Mutations in a minibinder designed against RlpA

The starting design is a helical, 94-residue minibinder modelled against the bacterial endolytic peptidoglycan transglycosylase RlpA.

Target sequence: MHGRPGRRSGPKDRDNRAGSASYYANRFQGRKTASGRPYHKDAMTAAHRTLPLGTWVRVTSVRNNRSVVVQINDRGPYYGGRIIDLSRAAATELDMLHSGTARVRLEVLPEPQETGPAPDRSDLIVAFN

Starting design: SLVERLMRIFREQLAGVGVAREEEAEIRRILEAAVSGEIDYDEFYRRMMANYFRLVEKYPSPENEDAISDAFNEIHMIMLEEFDRQEREAAAAQ

The two are predicted to dock like this:
């Protein structure tokens, strides 16, 4: 009964792109993540069970349509009903610290393209609501 | 002492839940088997998941479920490091 699925086809694999998010408790500050780097509450990072480390993900709150871009640098959550655990900074941008959780959609972004000097941050400032 | 560290995390985070001594002992046995190399990651995860569901069913308040999931997730992350260490040591011994 516990045989490994050989090949699963179908769109259900993509349903893991919507679900509940939470964020790291303060006691995790400085704890090593799966990437080997410590968790820092101010970094735009997240934990995901299966996405490759280094993957960039846009996380959008269903309630208020705010979005953040995070990099997956950790594993989990493995238990509970959450699909992603955000850094505190990312959760702050989604205005979800007060609720502790939020319904979110995830969009895996293409790998970053290195085509020249790093973009000026002024474009990101204009995107602010 | 890794098992003792992990059992301290379990006890401290679940102190308010009132987990029975037998349930705590079962978690310890799983951790001992994993750290000793007797069971692999897949078997560790299966056993931990079964115990996770038992505990949330037995202690079903939202606060208890949050505490249980947080404790299990923290232990799991530390054990992932331990399984990685075991794999590297096994590879280096060849």
């Amino acid at each position: 009964m516990h045989g490994r699925p050989g090949r699963r086809s179908g769109p259900k694999d993509r349903d893991n792109r919507a679900g509940s998010a939470s964020y790291y408790a303060n006691r995790f500050q400085g704890r090593k993540t799966a990437s080997g780097r410590p968790y820092h509450k101010d970094a735009m990072t997240a934990a995901h069970r299966t996405l490759p480390l280094g993957t960039w993900v846009r996380v959008t709150s269903v309630r208020n349509n705010r979005s953040v871009v995070v990099q997956i640098n950790d594993r989990g959550p493995y238990y509970g009903g959450r699909i992603i655990d955000l850094s505190r900074a990312a959760a702050t941008e989604l205005d979800m610290l007060h609720s502790g959780t939020a319904r979110v959609r995830l969009e895996v972004l293409p790998e970053p393209q290195e085509t020249g000097p790093a973009p000026d941050r002024s474009d990101l400032i204009v995107a602010f609501n | 002492s890794l098992v003792e560290r992990l059992m301290r995390i379990f006890r401290e985070q679940l102190a308010g839940v009132g987990v029975a001594r037998e349930e705590e002992a079962e978690i310890r046995r799983i951790l001992e088997a994993a750290v000793s190399g007797e069971i692999d990651y897949d078997e560790f995860y299966r056993r931990m998941m079964a115990n996770y569901f038992r505990l949330v069913e037995k202690y079903p308040s939202p606060e208890n479920e949050d505490a249980i999931s947080d404790a299990f997730n923290e232990i799991h992350m530390i054990m992932l490091e331990e399984f990685d260490r075991q794999e590297r040591e096994a590879a280096a011994a060849q």

Binder helices 3 and 4 enclose a target loop that carries Y78 and Y79. Helix 4 also forms salt bridges to target R27, R31 and R82, while helix 1 hydrogen-bonds to R27. All structures and binding changes described here come from a computational model and have not been measured. Mutations always refer to the binder, and each variant is compared with the working design, the best one so far.

1. M49→R with D66→N leaves predicted binding about unchanged. Binder R49 lies against target Y79 as methionine did, probably through the aliphatic part of its side chain. Position 66 has no stable target contact with either residue. The starting design remains the working design.

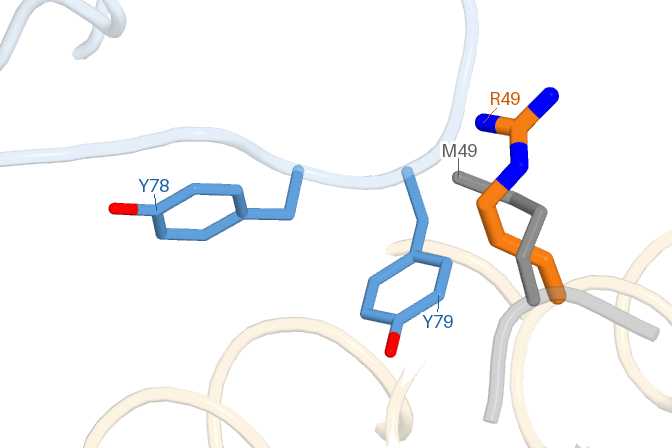
M49→R beside target Y78 and Y79, with the old side chain in gray, the new one in orange and target residues in blue. In every panel, a dashed line is a polar contact in that particular model; some don't hold up in repeat predictions, and the text doesn't count them.

2. Y41→I with Y52→F is predicted to weaken binding sharply, and the model cannot place the binder reliably. Binder Y41 only grazed target Y78, whereas Y52 rested against target Y79 and G80 and hydrogen-bonded to the G80 backbone. Phenylalanine lacks the hydroxyl for that bond, a plausible cause that the pair does not isolate. Neither mutation is kept.

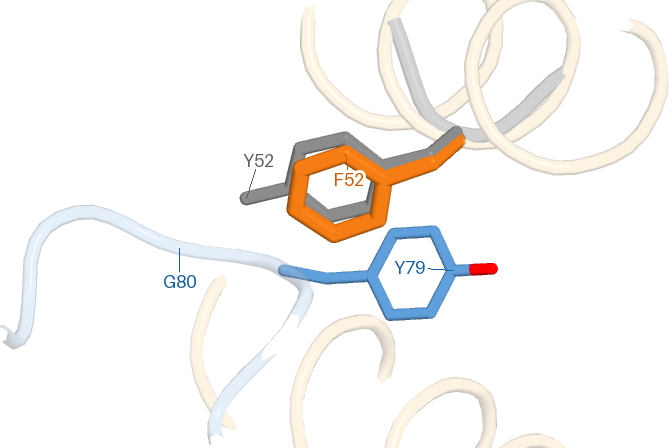
Y52→F near target Y79 and G80, with the variant superposed on the working design's pose.

3. D66→N with M77→K improves predicted binding. Binder M77 lay against target R75 and Y78. In a shifted pose, K77 runs along target Y24 and F28, hydrogen-bonds to the R75 backbone and forms a salt bridge with D85. Lysine appears to suit a site that combines aromatic walls with an acidic partner. Binder N66 also gains a backbone hydrogen bond with target R82, so credit may be shared. Both mutations enter the working design.

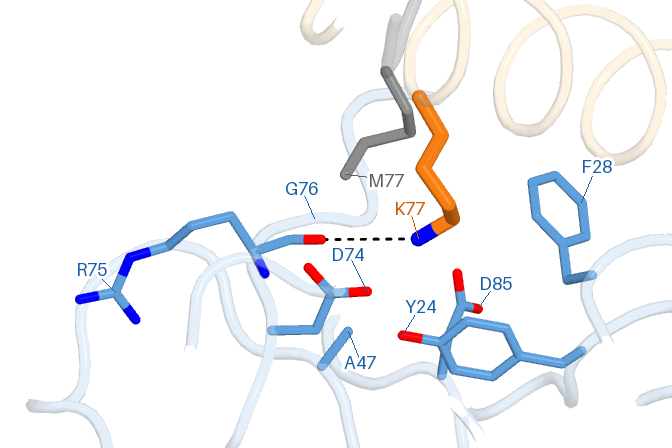
M77→K among target Y24, F28, D74, R75 and D85.

4. For F53→S with N66→D, the predicted effect is negative. The pose shifts, position 66 loses its bond to target R82, and binder K77 leaves target F28. Position 53, in helix 3, has no lasting target contact before or after, although losing its ring could loosen the binder's fold. The variant is dropped.

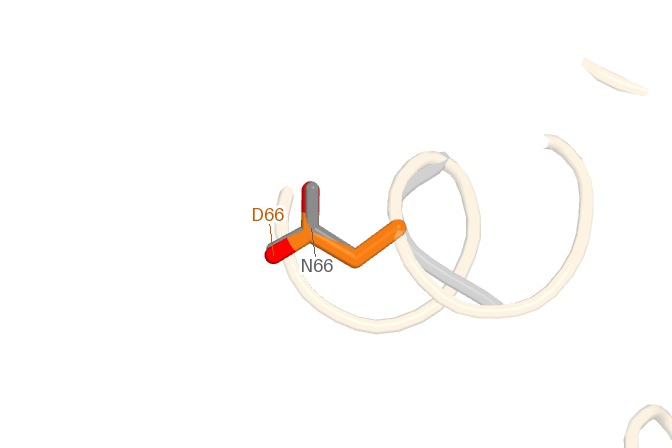
N66→D, with the previous binder superposed on the new pose and no target residue near enough to draw.

5. S69→A, D70→T and E81→V together are predicted to boost binding greatly. Binder A69 skims target Y79, G80 and R82, where serine leaned on R82. Binder T70 trades a salt bridge to R82 for a hydrogen bond, and V81 gives up one to target R31 for a glancing contact with K32. Binder E12 gains a salt bridge to target R27. These contacts do not readily explain so large a gain. All three mutations are carried forward.

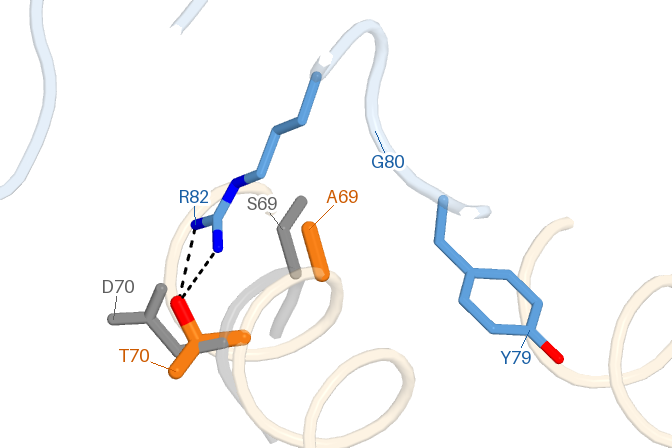
S69→A and D70→T beside target Y79, G80 and R82.

6. With Y45→A and N66→A, predicted binding is greatly reduced. Binder Y45 covered target Y78 and Y79, and N66 made two hydrogen bonds with target R82. Neither alanine holds a contact, probably being too short, and the bonds from binder E12 to target R27 and from T70 to R82 also disappear. The working design stands.

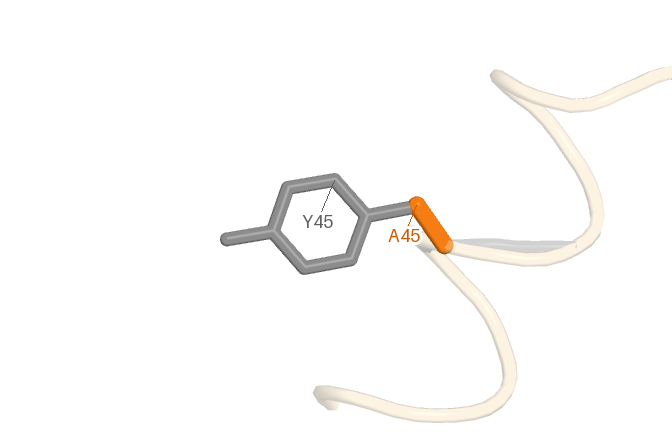
Y45→A, with the previous binder overlaid on the new pose and no target residue within drawing range.

7. T70→I with H76→Y ranks far lower, with no dependable binding pose. Isoleucine cannot reproduce the hydrogen bond from binder T70 to target R82. Binder H76 nestled against target Y78 and Y79 and hydrogen-bonded to Y79, and a larger ring may not fit there. Either could be responsible, and both are discarded.

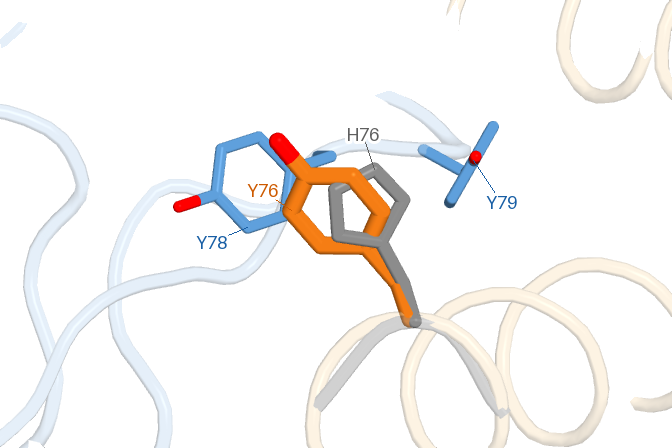
H76→Y near target Y78 and Y79, with the variant overlaid on the working design's pose.

8. I27→M with K77→R is predicted to strengthen binding. Binder R77 keeps lysine's contacts with target Y24, F28 and D85, adds a salt bridge to D74 and hydrogen-bonds to the R75 backbone. Its broad guanidinium group can engage both acids, which probably explains the gain, since binder position 27, in helix 2, makes no stable target contact. Both mutations are retained.

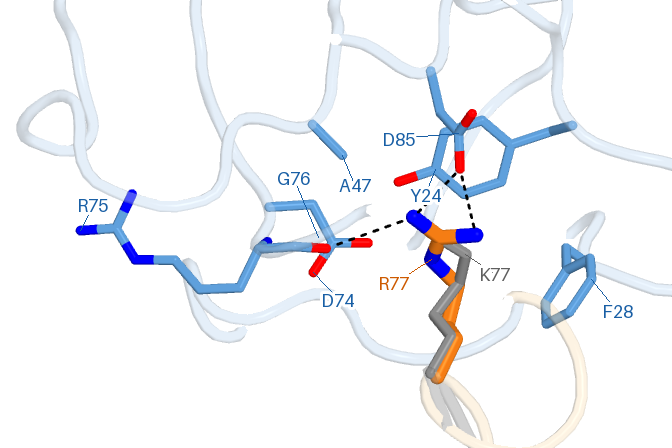
K77→R among target Y24, F28, D74, R75 and D85.

9. N73→V with R88→Y has a strongly negative predicted effect, and the binder's placement becomes uncertain. Binder N73 sat against target P77 and Y79 and hydrogen-bonded to the backbone of Y78 and Y79, which a valine side chain cannot do. Binder R88 only brought a positive charge near target K32, so losing N73 is the likelier cause. The pair is not adopted.

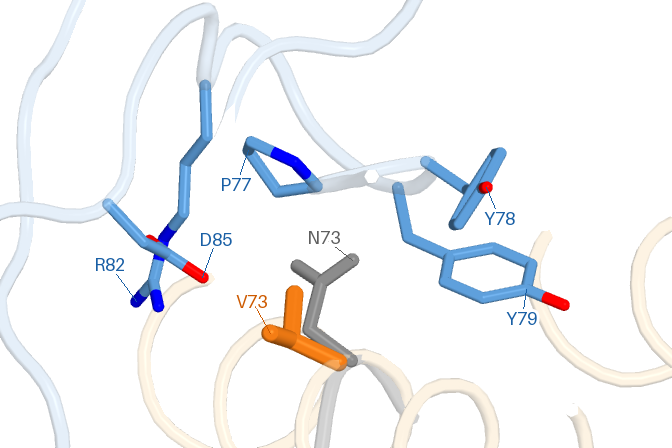
N73→V near target P77, Y78 and Y79, with the variant superposed on the working design's pose.

10. Q13→P, N66→K and I78→L are predicted to diminish binding severely. Binder K66 keeps the backbone bond with target R82 but loses the second hydrogen bond and sets a positive charge beside that arginine. Binder position 13 still brushes target R27, though proline may distort helix 1, and L78 meets target F28 as isoleucine did. The causes cannot be separated, and none of the three is kept.

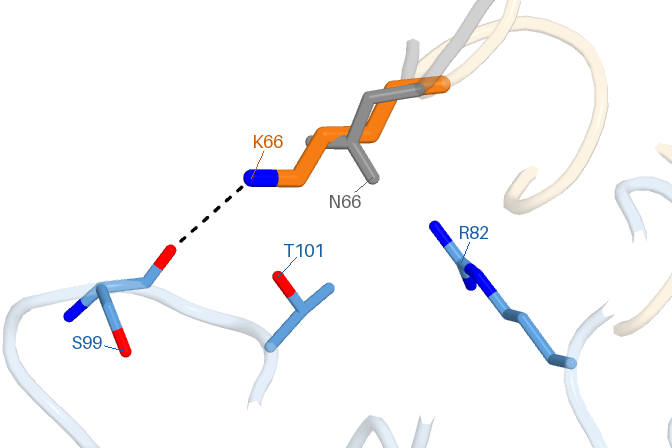
N66→K beside target R82, S99 and T101.

11. I9→Y with Y52→W ranks much lower, and the model finds no reliable pose. Binder I9 lay against target R27, and both replacements add bulk at existing contacts. Tryptophan also removes the hydroxyl with which binder Y52 can reach the target G80 backbone, as phenylalanine did in variant 2. The working design is unaltered.

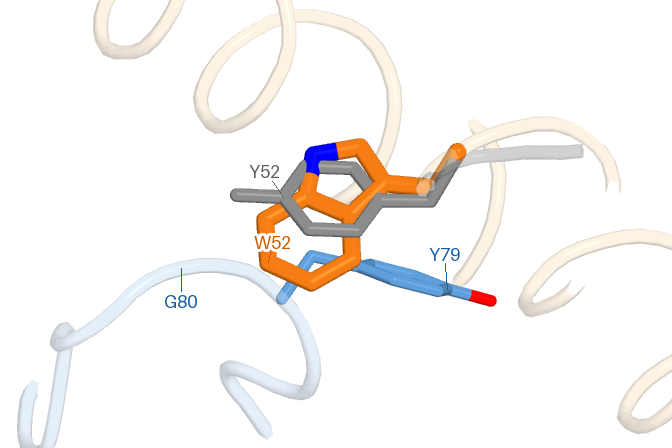
Y52→W near target Y79 and G80, with the variant overlaid on the working design's pose.

12. For R5→E with Y45→M, the predicted effect is positive. Binder R5 faced the like charge of target R31, and glutamate turns that repulsion into a salt bridge. Binder M45 loses contact with target Y79 but still covers Y78, which alanine did not, suggesting that a long nonpolar side chain suffices. Both mutations join the working design.

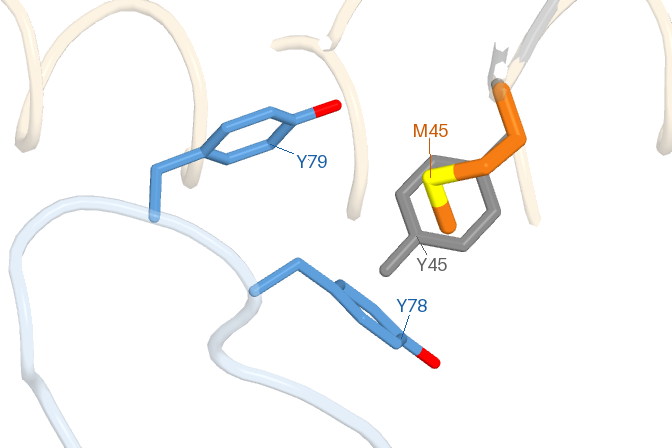
Y45→M beside target Y78 and Y79.

13. A69→F with I78→A greatly reduces predicted binding. The binder takes a different pose, with F69 against target T45 and Q71, away from the Y79, G80 and R82 that alanine skimmed. The original space may be too tight for a ring. Binder A78 also loses isoleucine's contact with target F28. The variant is set aside.

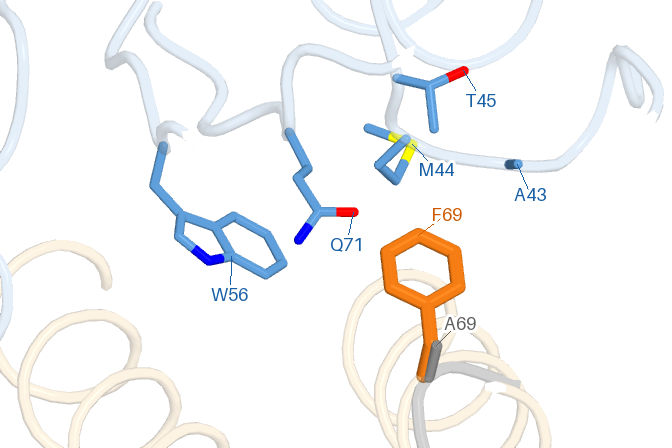
A69→F near target M44, T45, W56 and Q71, with the previous binder superposed on the new pose.

14. E5→I with T70→E is predicted to weaken binding substantially. Binder I5 loses the salt bridge to target R31, and binder I9 and E12 release target R27, while I78 releases F28. Despite its complementary charge, binder E70 scarcely reaches target R82, suggesting that geometry matters more than charge here. Neither mutation is retained.

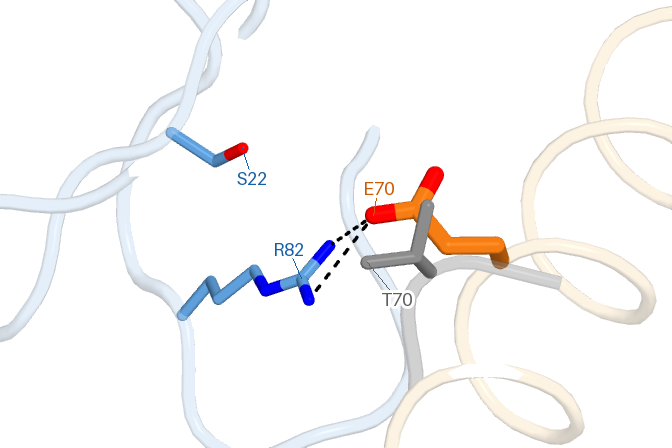
T70→E near target S22 and R82.

15. Y41→W with R77→Q ranks far lower. Binder Q77 touches target F28 and hydrogen-bonds to D74 and the R75 backbone, but loses Y24 and both salt bridges, pointing to a need for positive charge. Binder W41 makes no stable contact, and M45 and M48 come away from target Y78 and Y79, so helix 3 may also be disturbed. Both mutations are dropped.

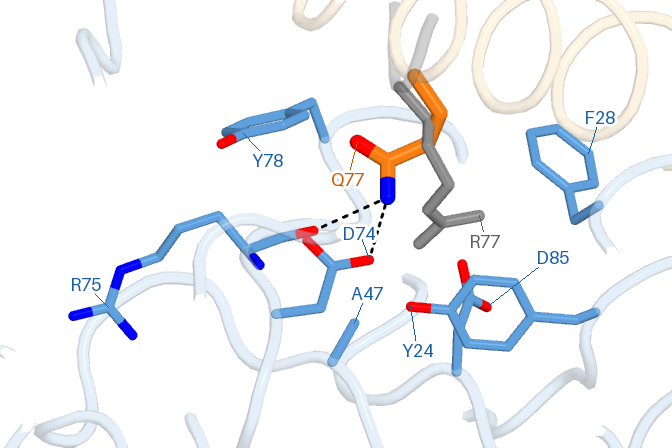
R77→Q among target Y24, F28, D74, R75 and D85.

16. After E5→Q and Y41→L, predicted binding is essentially unchanged. Binder Q5 only grazes target R31, and L41 loses a marginal contact with target Y78. The salt bridge at position 5 thus seems dispensable, and removing arginine may have mattered more in variant 12. The working design stays as it is.

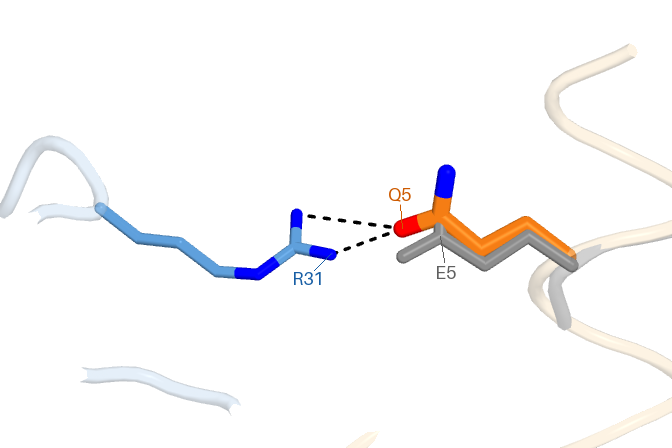
E5→Q beside target R31.

17. E12→F, Q13→D and N66→F have a roughly neutral predicted effect. Binder F12 loses the salt bridge to target R27, which D13, like glutamine, only brushes. Binder F66 keeps the backbone bond with target R82 and replaces the other hydrogen bond with packing against target G100 and T101. Gains and losses may cancel. The mutations are not carried forward.

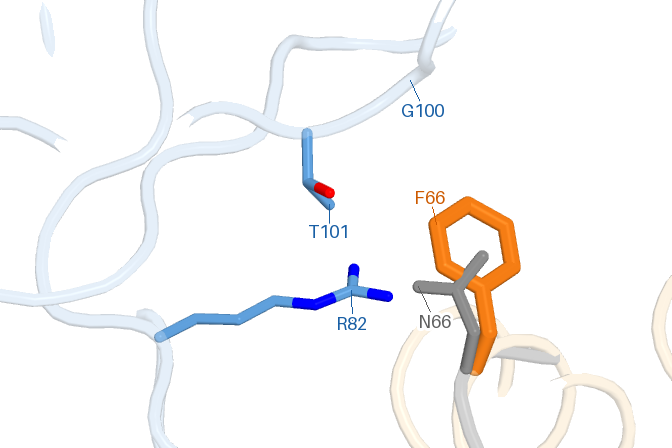
N66→F beside target R82, G100 and T101.

The best design overall is variant 12, which has a confidently predicted interface and ranks far above the start. It carries R5→E, I27→M, Y45→M, D66→N, S69→A, D70→T, M77→R and E81→V.

Final design: SLVEELMRIFREQLAGVGVAREEEAEMRRILEAAVSGEIDYDEFMRRMMANYFRLVEKYPSPENENAIATAFNEIHRIMLVEFDRQEREAAAAQ

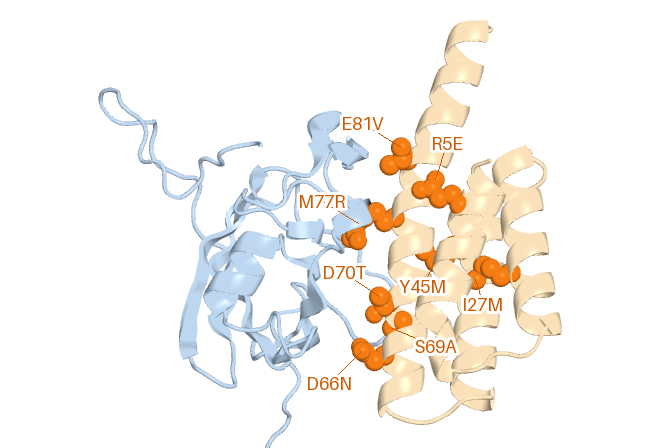
The final complex, with the target in pale blue, the binder in pale orange and side chains that differ from the start as orange spheres.

Every variant combines mutations, so preferences at single positions are inferences. The predictions favor enclosing target Y78 and Y79 with nonpolar side chains at binder positions 45, 48, 49, 72 and 80, together with hydrogen bonds from binder Y52, N73 and H76 to that loop. They favor a long positive residue, preferably arginine, at binder position 77, lying along target Y24 and F28 and reaching D74 and D85, with binder I78 also covering F28.

Near target R82, the predictions favor a small residue at binder position 69, threonine at 70, and asparagine or possibly phenylalanine at 66. Opposite target R31, binder position 5 does well with glutamate or glutamine, and individual salt bridges from helix 1 appear optional. The predictions argue against replacing the hydrogen-bonding residues at binder positions 52, 73 and 76, adding bulk at 69, trimming 45 or 78 to alanine, neutralizing 77, placing proline within helix 1, or setting positive charges at 5 and 66 against the target's arginines.